Mutational analysis of a minibinder against a carrot terpene synthase domain

The target was a terpene synthase metal-binding domain-containing protein from Daucus carota subsp. sativus. Its site was a largely helical surface of hydrophobic residues mixed with polar and charged ones. All structures and binding effects described here were computed, and none was measured.

Target sequence: MRVCYQALLDVFSKAEEEMVKEGGLTYGFDHAKNAFKKTVRHYHQEAKWCHVGYFPKFEEYMGVACLSAGMRMLSITSFVLMGNHVATKEAFEWTSKDPLILVAVSEIGRLGNDIVGHENERKRAHVPSAVECFMQQYGVPKEIAYESLQNRLTNAWKDMNQECLNTTAVPRRLLTNVYNFSCATNLLYEDYDGYTISSTRTKERITSILIDPIPV

Starting 92-residue binder, the first lead: GRPLRKLAILLLAFLVKMAARGDDDAEEIIAELIRRLADDDIDDDDLDDIFERLLEVLEDAIDKSSGSSNPRAKVALIDAYLFFREFQRRRR

Modelled complex:
Amino acid sequence: MRVCYQALLDVFSKAEEEMVKEGGLTYGFDHAKNAFKKTVRHYHQEAKWCHVGYFPKFEEYMGVACLSAGMRMLSITSFVLMGNHVATKEAFEWTSKDPLILVAVSEIGRLGNDIVGHENERKRAHVPSAVECFMQQYGVPKEIAYESLQNRLTNAWKDMNQECLNTTAVPRRLLTNVYNFSCATNLLYEDYDGYTISSTRTKERITSILIDPIPV
Amino acid sequence: GRPLRKLAILLLAFLVKMAARGDDDAEEIIAELIRRLADDDIDDDDLDDIFERLLEVLEDAIDKSSGSSNPRAKVALIDAYLFFREFQRRRR
Repeated sequence: MRVCYQALLDVFSKAEEEMVKEGGLTYGFDHAKNAFKKTVRHYHQEAKWCHVGYFPKFEEYMGVACLSAGMRMLSITSFVLMGNHVATKEAFEWTSKDPLILVAVSEIGRLGNDIVGHENERKRAHVPSAVECFMQQYGVPKEIAYESLQNRLTNAWKDMNQECLNTTAVPRRLLTNVYNFSCATNLLYEDYDGYTISSTRTKERITSILIDPIPV
Repeated sequence: GRPLRKLAILLLAFLVKMAARGDDDAEEIIAELIRRLADDDIDDDDLDDIFERLLEVLEDAIDKSSGSSNPRAKVALIDAYLFFREFQRRRR
């Protein structure tokens, strides 16, 4: 893991060097590298919890694990690839203020991963996840935890959709890209699993939130 | 540029890894591709192979979504796929 981390950081640095040689601006790469570093630090905190068998309080878990899921880093890095004519210095400064759309995509990524992983028994009872931390804190069976987490996931999608409609600080293409990545993670899950607690009804609820499309 | 193409492939690999949750075989394959991508001595043919294999995961998901998914969510997946396909084409 440590060797892989530095090698991945070097990918960012080498891409930055190429952009400089082409006369491009480099401020987006600093934001993307910092987002990647933050993702890895939060992932390391989760690994420490797992190693010692610690189950944090649910909101403490969510504060760490939403960032370790990597969707914020994915979004910011994708802005770098779009180029400076779309992703301006002001756009990257906007990302550093933790806009609700980046909070939402992080929650969508984490909750989708943790619910699916628990339903498929890939996240064992001894490994902290949103489901296990919720169950431990409130003393409830998994079905109650799933319902509560699905509701939180639905609210994250409402935030995503509202931000896509209302945000004027950055070009719409940036918002659309974050939205598309969120949909991509969910759609692949749906195809693979075939059956989950995020059943047809939950999918219809999420779908109805997404019916109000980002204006083109 | 090869370094920017490598960054785009890395981004796609992380997206696909996030989306492959619940499939142990797919997750392991993607993790191995990420390790190969991080290797400084990977050649251009291997980079092209990794990029194409990752794009094929998205293509398969698009094909599988035809019968059961919200059409708008499917369009979003197609748009994400085209984002990476266009980058691959321009950065050869």

Step 1. Leu4→Ala, Leu10→Arg, Phe14→Gly and Ala38→Ser were together predicted to destabilize the complex greatly. Binder Leu4 had rested against target Ala15, Glu18, Met19 and Phe29, Leu10 against target Leu8 and Val11, Phe14 against target Met73 and Leu74, and Ala38 against target Ala7. The variant could not be placed reliably. Lost hydrophobic packing was a likely cause, although no mutation was isolated.

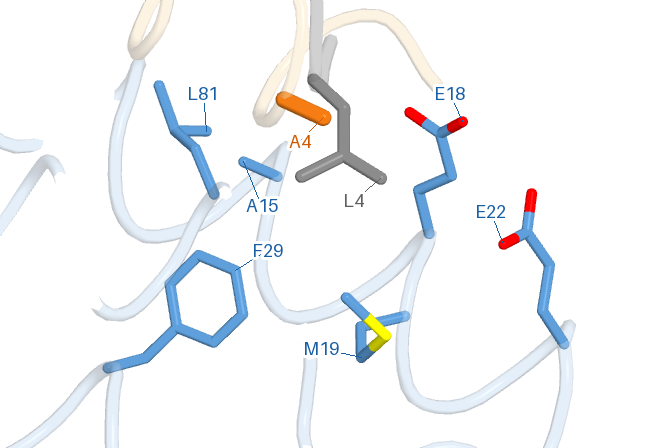
Leu4→Ala overlaid on the earlier pose, with the old side chain gray, the new one orange, and target residues including Ala15, Met19 and Phe29 blue. Dashes in these pictures mark polar contacts in a single prediction; only those that persist from model to model count as bonds in the text.

Step 2. Ser65→Ile, in binder helix 3, was predicted to destabilize the complex. Serine had packed against target Leu187, whereas isoleucine only grazed target Asp191. The binder shifted and lost some helix 1 packing, suggesting that the branched side chain fitted poorly.

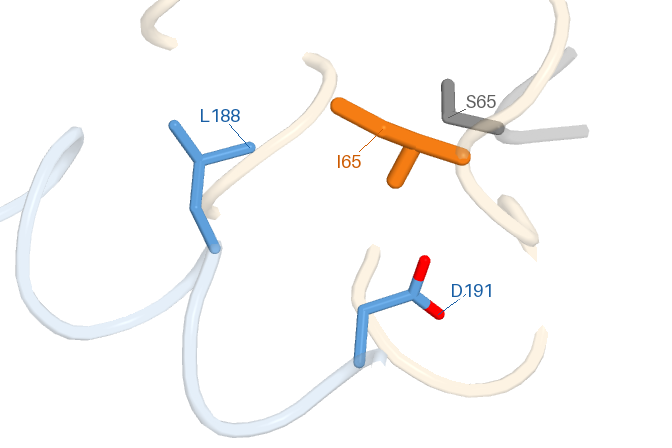
Ser65→Ile near target Leu188 and Asp191, with the old binder overlaid on the new pose.

Step 3. A large destabilization was predicted for Phe83→Glu, in helix 4. The ring had lain against target Met82, but glutamate found no lasting partner. The binder moved, and its Ala80 and Phe84 left target Phe181. A carboxylate probably suited this nonpolar patch poorly.

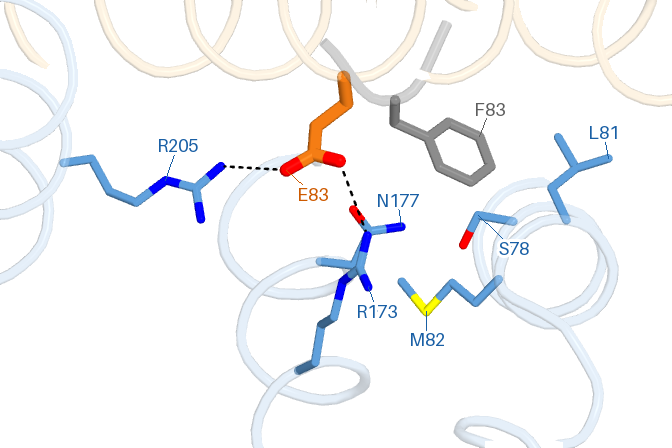
Phe83→Glu with target Ser78, Leu81 and Met82.

Step 4. Ala80→Leu, in helix 4, was predicted to stabilize the complex greatly, and the variant became the current lead. Alanine had reached only target Phe181, while leucine also covered Asn180, plausibly filling spare space. Neighbouring binder Asp79 gained a hydrogen bond to target Asn180.

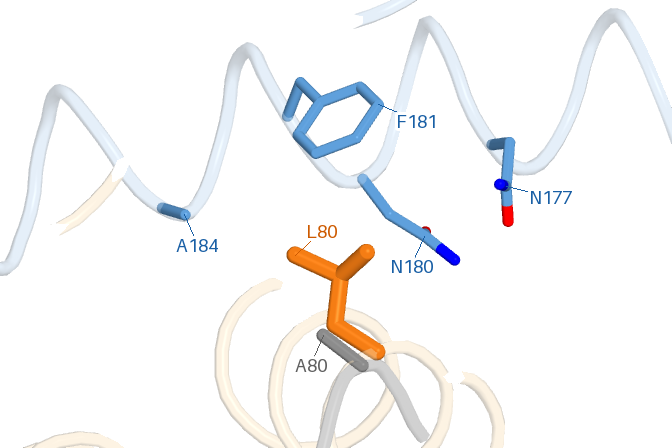
Ala80→Leu with target Asn180, Phe181 and Ala184.

Step 5. Arg2→Lys, Leu4→Met, Leu11→Thr and Ala31→Asp were jointly predicted to stabilize the complex, and all were carried forward. Binder Met4 exchanged packing on target Glu18 and Met19 for Leu81, while Thr11 only brushed the target around Leu74 and Thr77, where leucine had packed. Binder position 2 stayed marginal and position 31 stayed off the interface. Elsewhere, binder Arg21 gained a salt bridge to target Asp114. These contacts did not single out a cause.

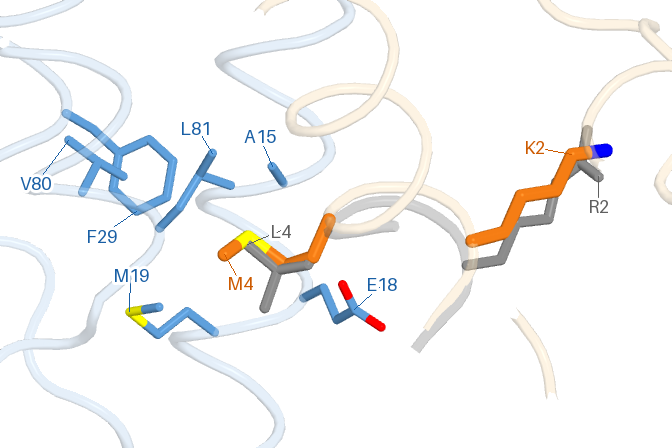
Leu4→Met and Arg2→Lys with target Ala15, Glu18 and Leu81.

Step 6. Arg72→Met, in helix 4, was predicted to destabilize the complex sharply. Arginine had packed against target Tyr179, which methionine scarcely reached, and the binder's N-terminus lost backbone hydrogen bonds to target Glu18. The aromatic ring may have favored arginine's flat, cationic group.

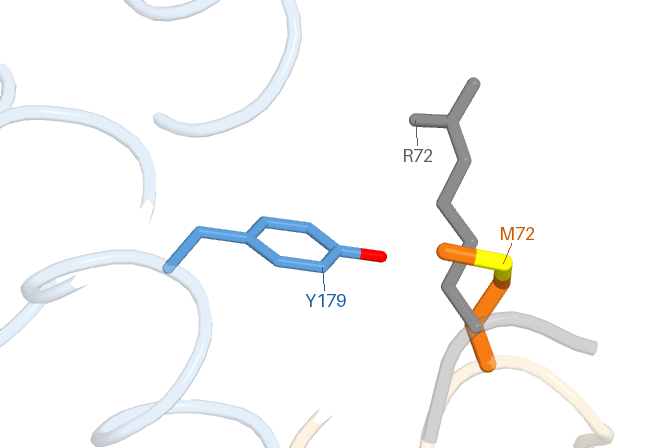
Arg72→Met beside target Tyr179.

Step 7. Pro3→Gln left predicted stability about the same and was not kept. At this early position in helix 1, both residues lay against target Lys14, Ala15 and Glu18. An added backbone hydrogen bond to Glu18 brought no evident benefit.

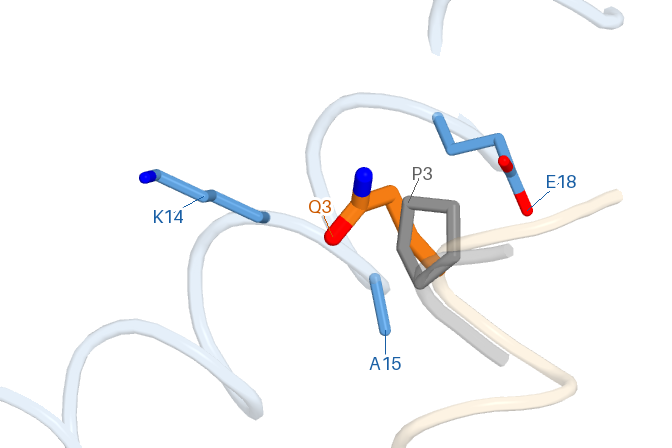
Pro3→Gln with target Lys14, Ala15 and Glu18.

Step 8. Ser68→Lys was predicted neither to stabilize nor to destabilize the complex, so the current lead stood. The loop serine had no persistent target contact, and lysine merely skimmed target Glu190 without forming a salt bridge.

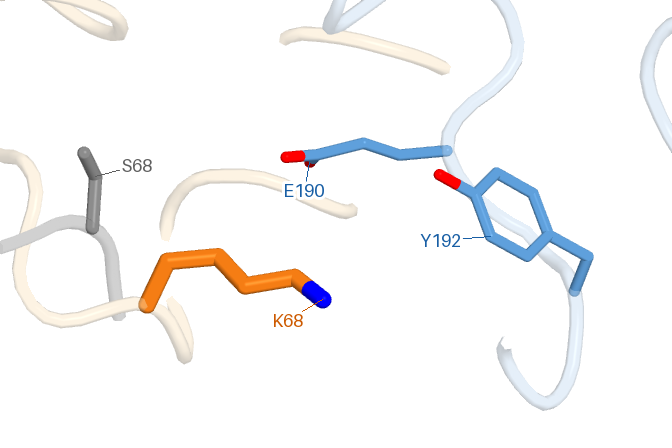
Ser68→Lys near target Glu190 and Tyr192.

Step 9. With Leu15→Phe, in helix 1, predicted stability was essentially unchanged, and leucine was retained. Phenylalanine preserved packing on target Leu74, Phe181 and Ala184 and added Leu188. This patch apparently accepted either hydrophobic side chain.

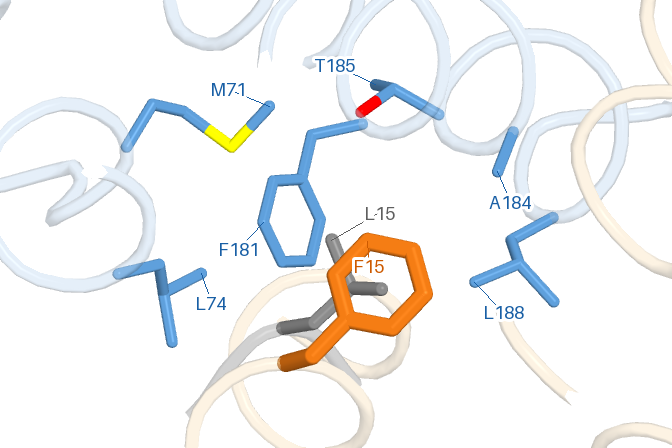
Leu15→Phe with target Leu74, Phe181, Ala184 and Leu188.

Step 10. The combination of Asp23→Arg, Asp60→Trp, Asp79→His and Leu80→Tyr was predicted to destabilize the complex severely. In a shifted pose, binder Arg23 met target Lys203, Trp60 spread over target residues including Leu188 and Ile209, and Tyr80 added hydrogen bonds to the target backbone. However, the salt bridges from binder Asp60 to target Arg201 and from binder Asp79 to target Arg173 disappeared. Their loss may have outweighed the new contacts.

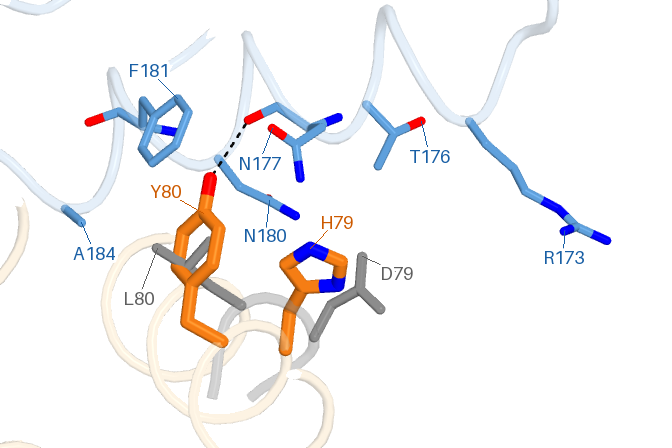
Leu80→Tyr and Asp79→His with target Arg173, Asn177, Asn180 and Phe181.

Step 11. Lys6→Asn, Val16→Ser, Ala19→Leu and Asp23→His were predicted to destabilize the complex. Binder position 6 remained peripheral, Ser16 lost valine's packing on target Ile206, and Leu19 traded target Tyr189 for Ala184. Binder His23 reached target Tyr195 and Ser199, but the pose moved and binder Phe14 left target Phe36 and Leu74. Disturbed hydrophobic packing along helix 1 was a possible explanation.

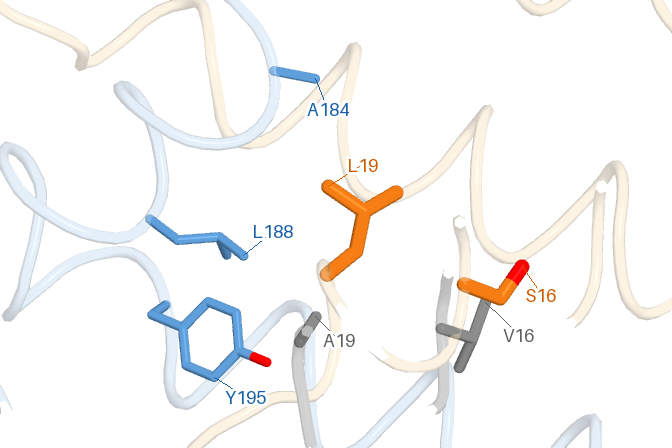
Ala19→Leu and Val16→Ser near target Ala184, Leu188 and Tyr195, with the old binder overlaid on the new pose.

Step 12. Leu80→Thr made little difference to predicted stability and was not adopted. Threonine held on to target Phe181 but no longer packed on Asn180. Leucine's contact with Asn180 therefore seemed dispensable in the current lead, and modest bulk beyond alanine may have been enough.

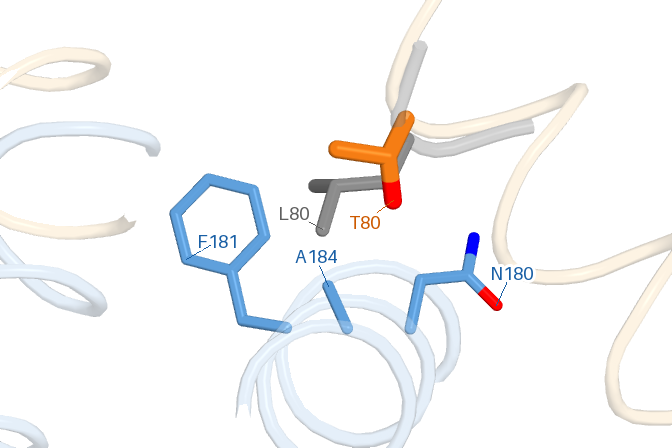
Leu80→Thr with target Asn180, Phe181 and Ala184.

Step 13. Asp79→Asn, in helix 4, was predicted to destabilize the complex greatly. The salt bridge to target Arg173 and the hydrogen bond to target Asn180 were both lost, and the binder shifted. Because asparagine is similar in size but neutral, the result pointed to the negative charge, consistent with step 10.

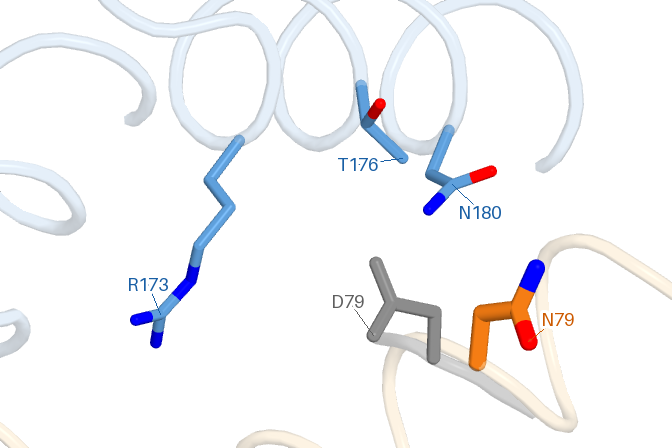
Asp79→Asn with target Arg173, Thr176 and Asn180.

Step 14. For Leu15→Phe, Ala19→Leu, Arg53→Asp and Gly67→Arg, no appreciable change in stability was predicted, and none was kept. In helix 3, binder Asp53 replaced arginine's hydrogen bonds to the backbone of target Ser208 and Asp212 with a salt bridge to target Arg205. Binder Phe15 kept leucine's partners, Leu19 moved from target Leu188 and Tyr189 to Ala184, and binder Arg67 had no steady partner. Gains and losses may have cancelled.

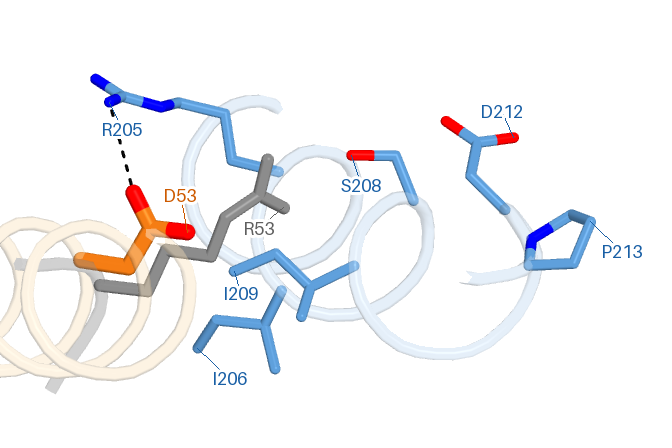
Arg53→Asp with target Arg205, Ser208, Ile209 and Asp212.

Step 15. Leu10→Phe, Phe14→Asp, Glu56→His and Phe83→Pro were predicted to destabilize the complex strongly. No reliable binding arrangement emerged. In the current lead, binder Leu10, Phe14 and Phe83 had covered hydrophobic target residues including Val11, Phe36 and Met82, respectively, and binder Glu56 had paired with target Arg205. A charge facing nonpolar surface, a proline within helix 4 or the lost salt bridge could each have contributed.

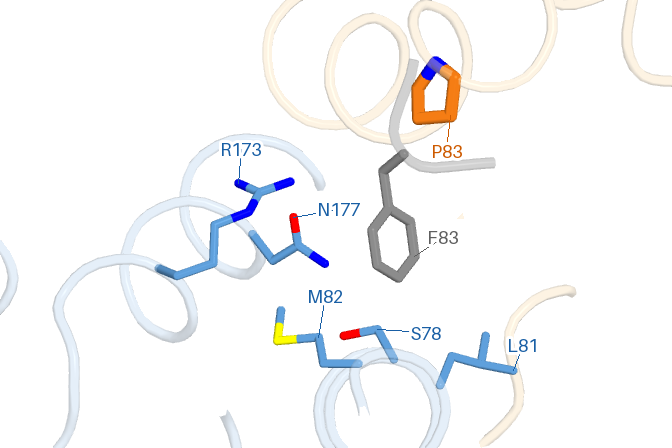
Phe83→Pro overlaid on the earlier pose, with target Ser78, Leu81 and Met82.

Step 16. Phe87→Ile, in helix 4, was predicted to leave the complex about as stable as before and was not retained. Both side chains rested on target Leu81, suggesting that this contact did not require an aromatic ring.

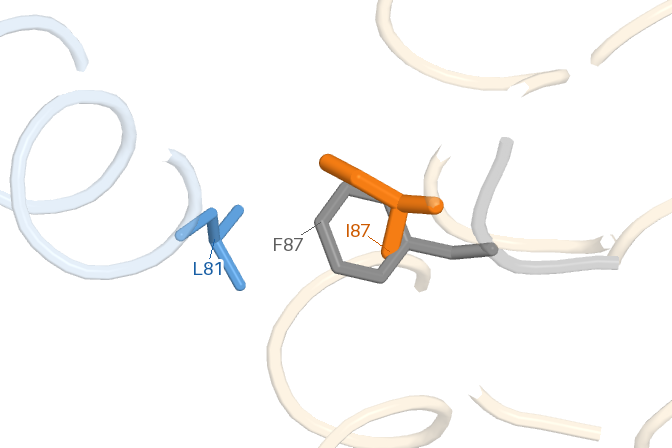
Phe87→Ile beside target Leu81.

The best design was the lead from step 5, carrying Arg2→Lys, Leu4→Met, Leu11→Thr, Ala31→Asp and Ala80→Leu. It was predicted to form a far more stable complex than the starting binder, with a confidently modelled interface.

Final sequence: GKPMRKLAILTLAFLVKMAARGDDDAEEIIDELIRRLADDDIDDDDLDDIFERLLEVLEDAIDKSSGSSNPRAKVALIDLYLFFREFQRRRR

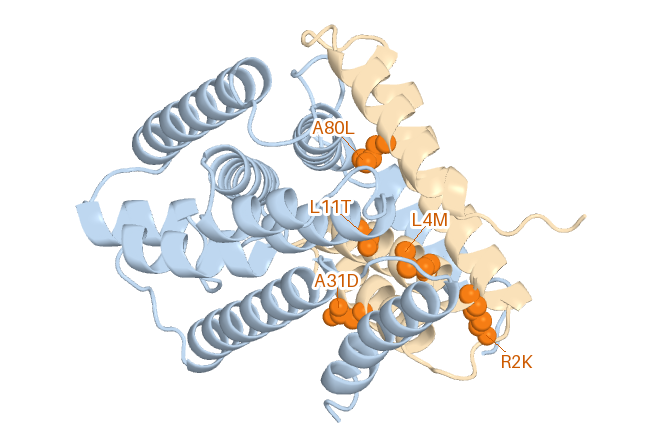
The whole final complex, with the target pale blue, the binder pale orange, and side chains that differ from the start as orange spheres.

Overall, the predictions favored an interface carried by binder helices 1 and 4. Single mutations gave the clearest guidance in helix 4: arginine at 72 against target Tyr179, aspartate at 79 facing target Arg173 and Asn180, leucine or threonine at 80 on target Phe181, and phenylalanine at 83 on target Met82. Either hydrophobic residue tried served at binder positions 15 and 87. Combined mutations suggested, less firmly, keeping nonpolar side chains at binder positions 4, 10, 14 and 16, and acidic ones at 56 and 60 opposite target Arg205 and Arg201. The predictions disfavored removing the charge at binder position 72 or 79, leaving alanine at 80, placing isoleucine at 65, and directing charged side chains at the target's hydrophobic patches.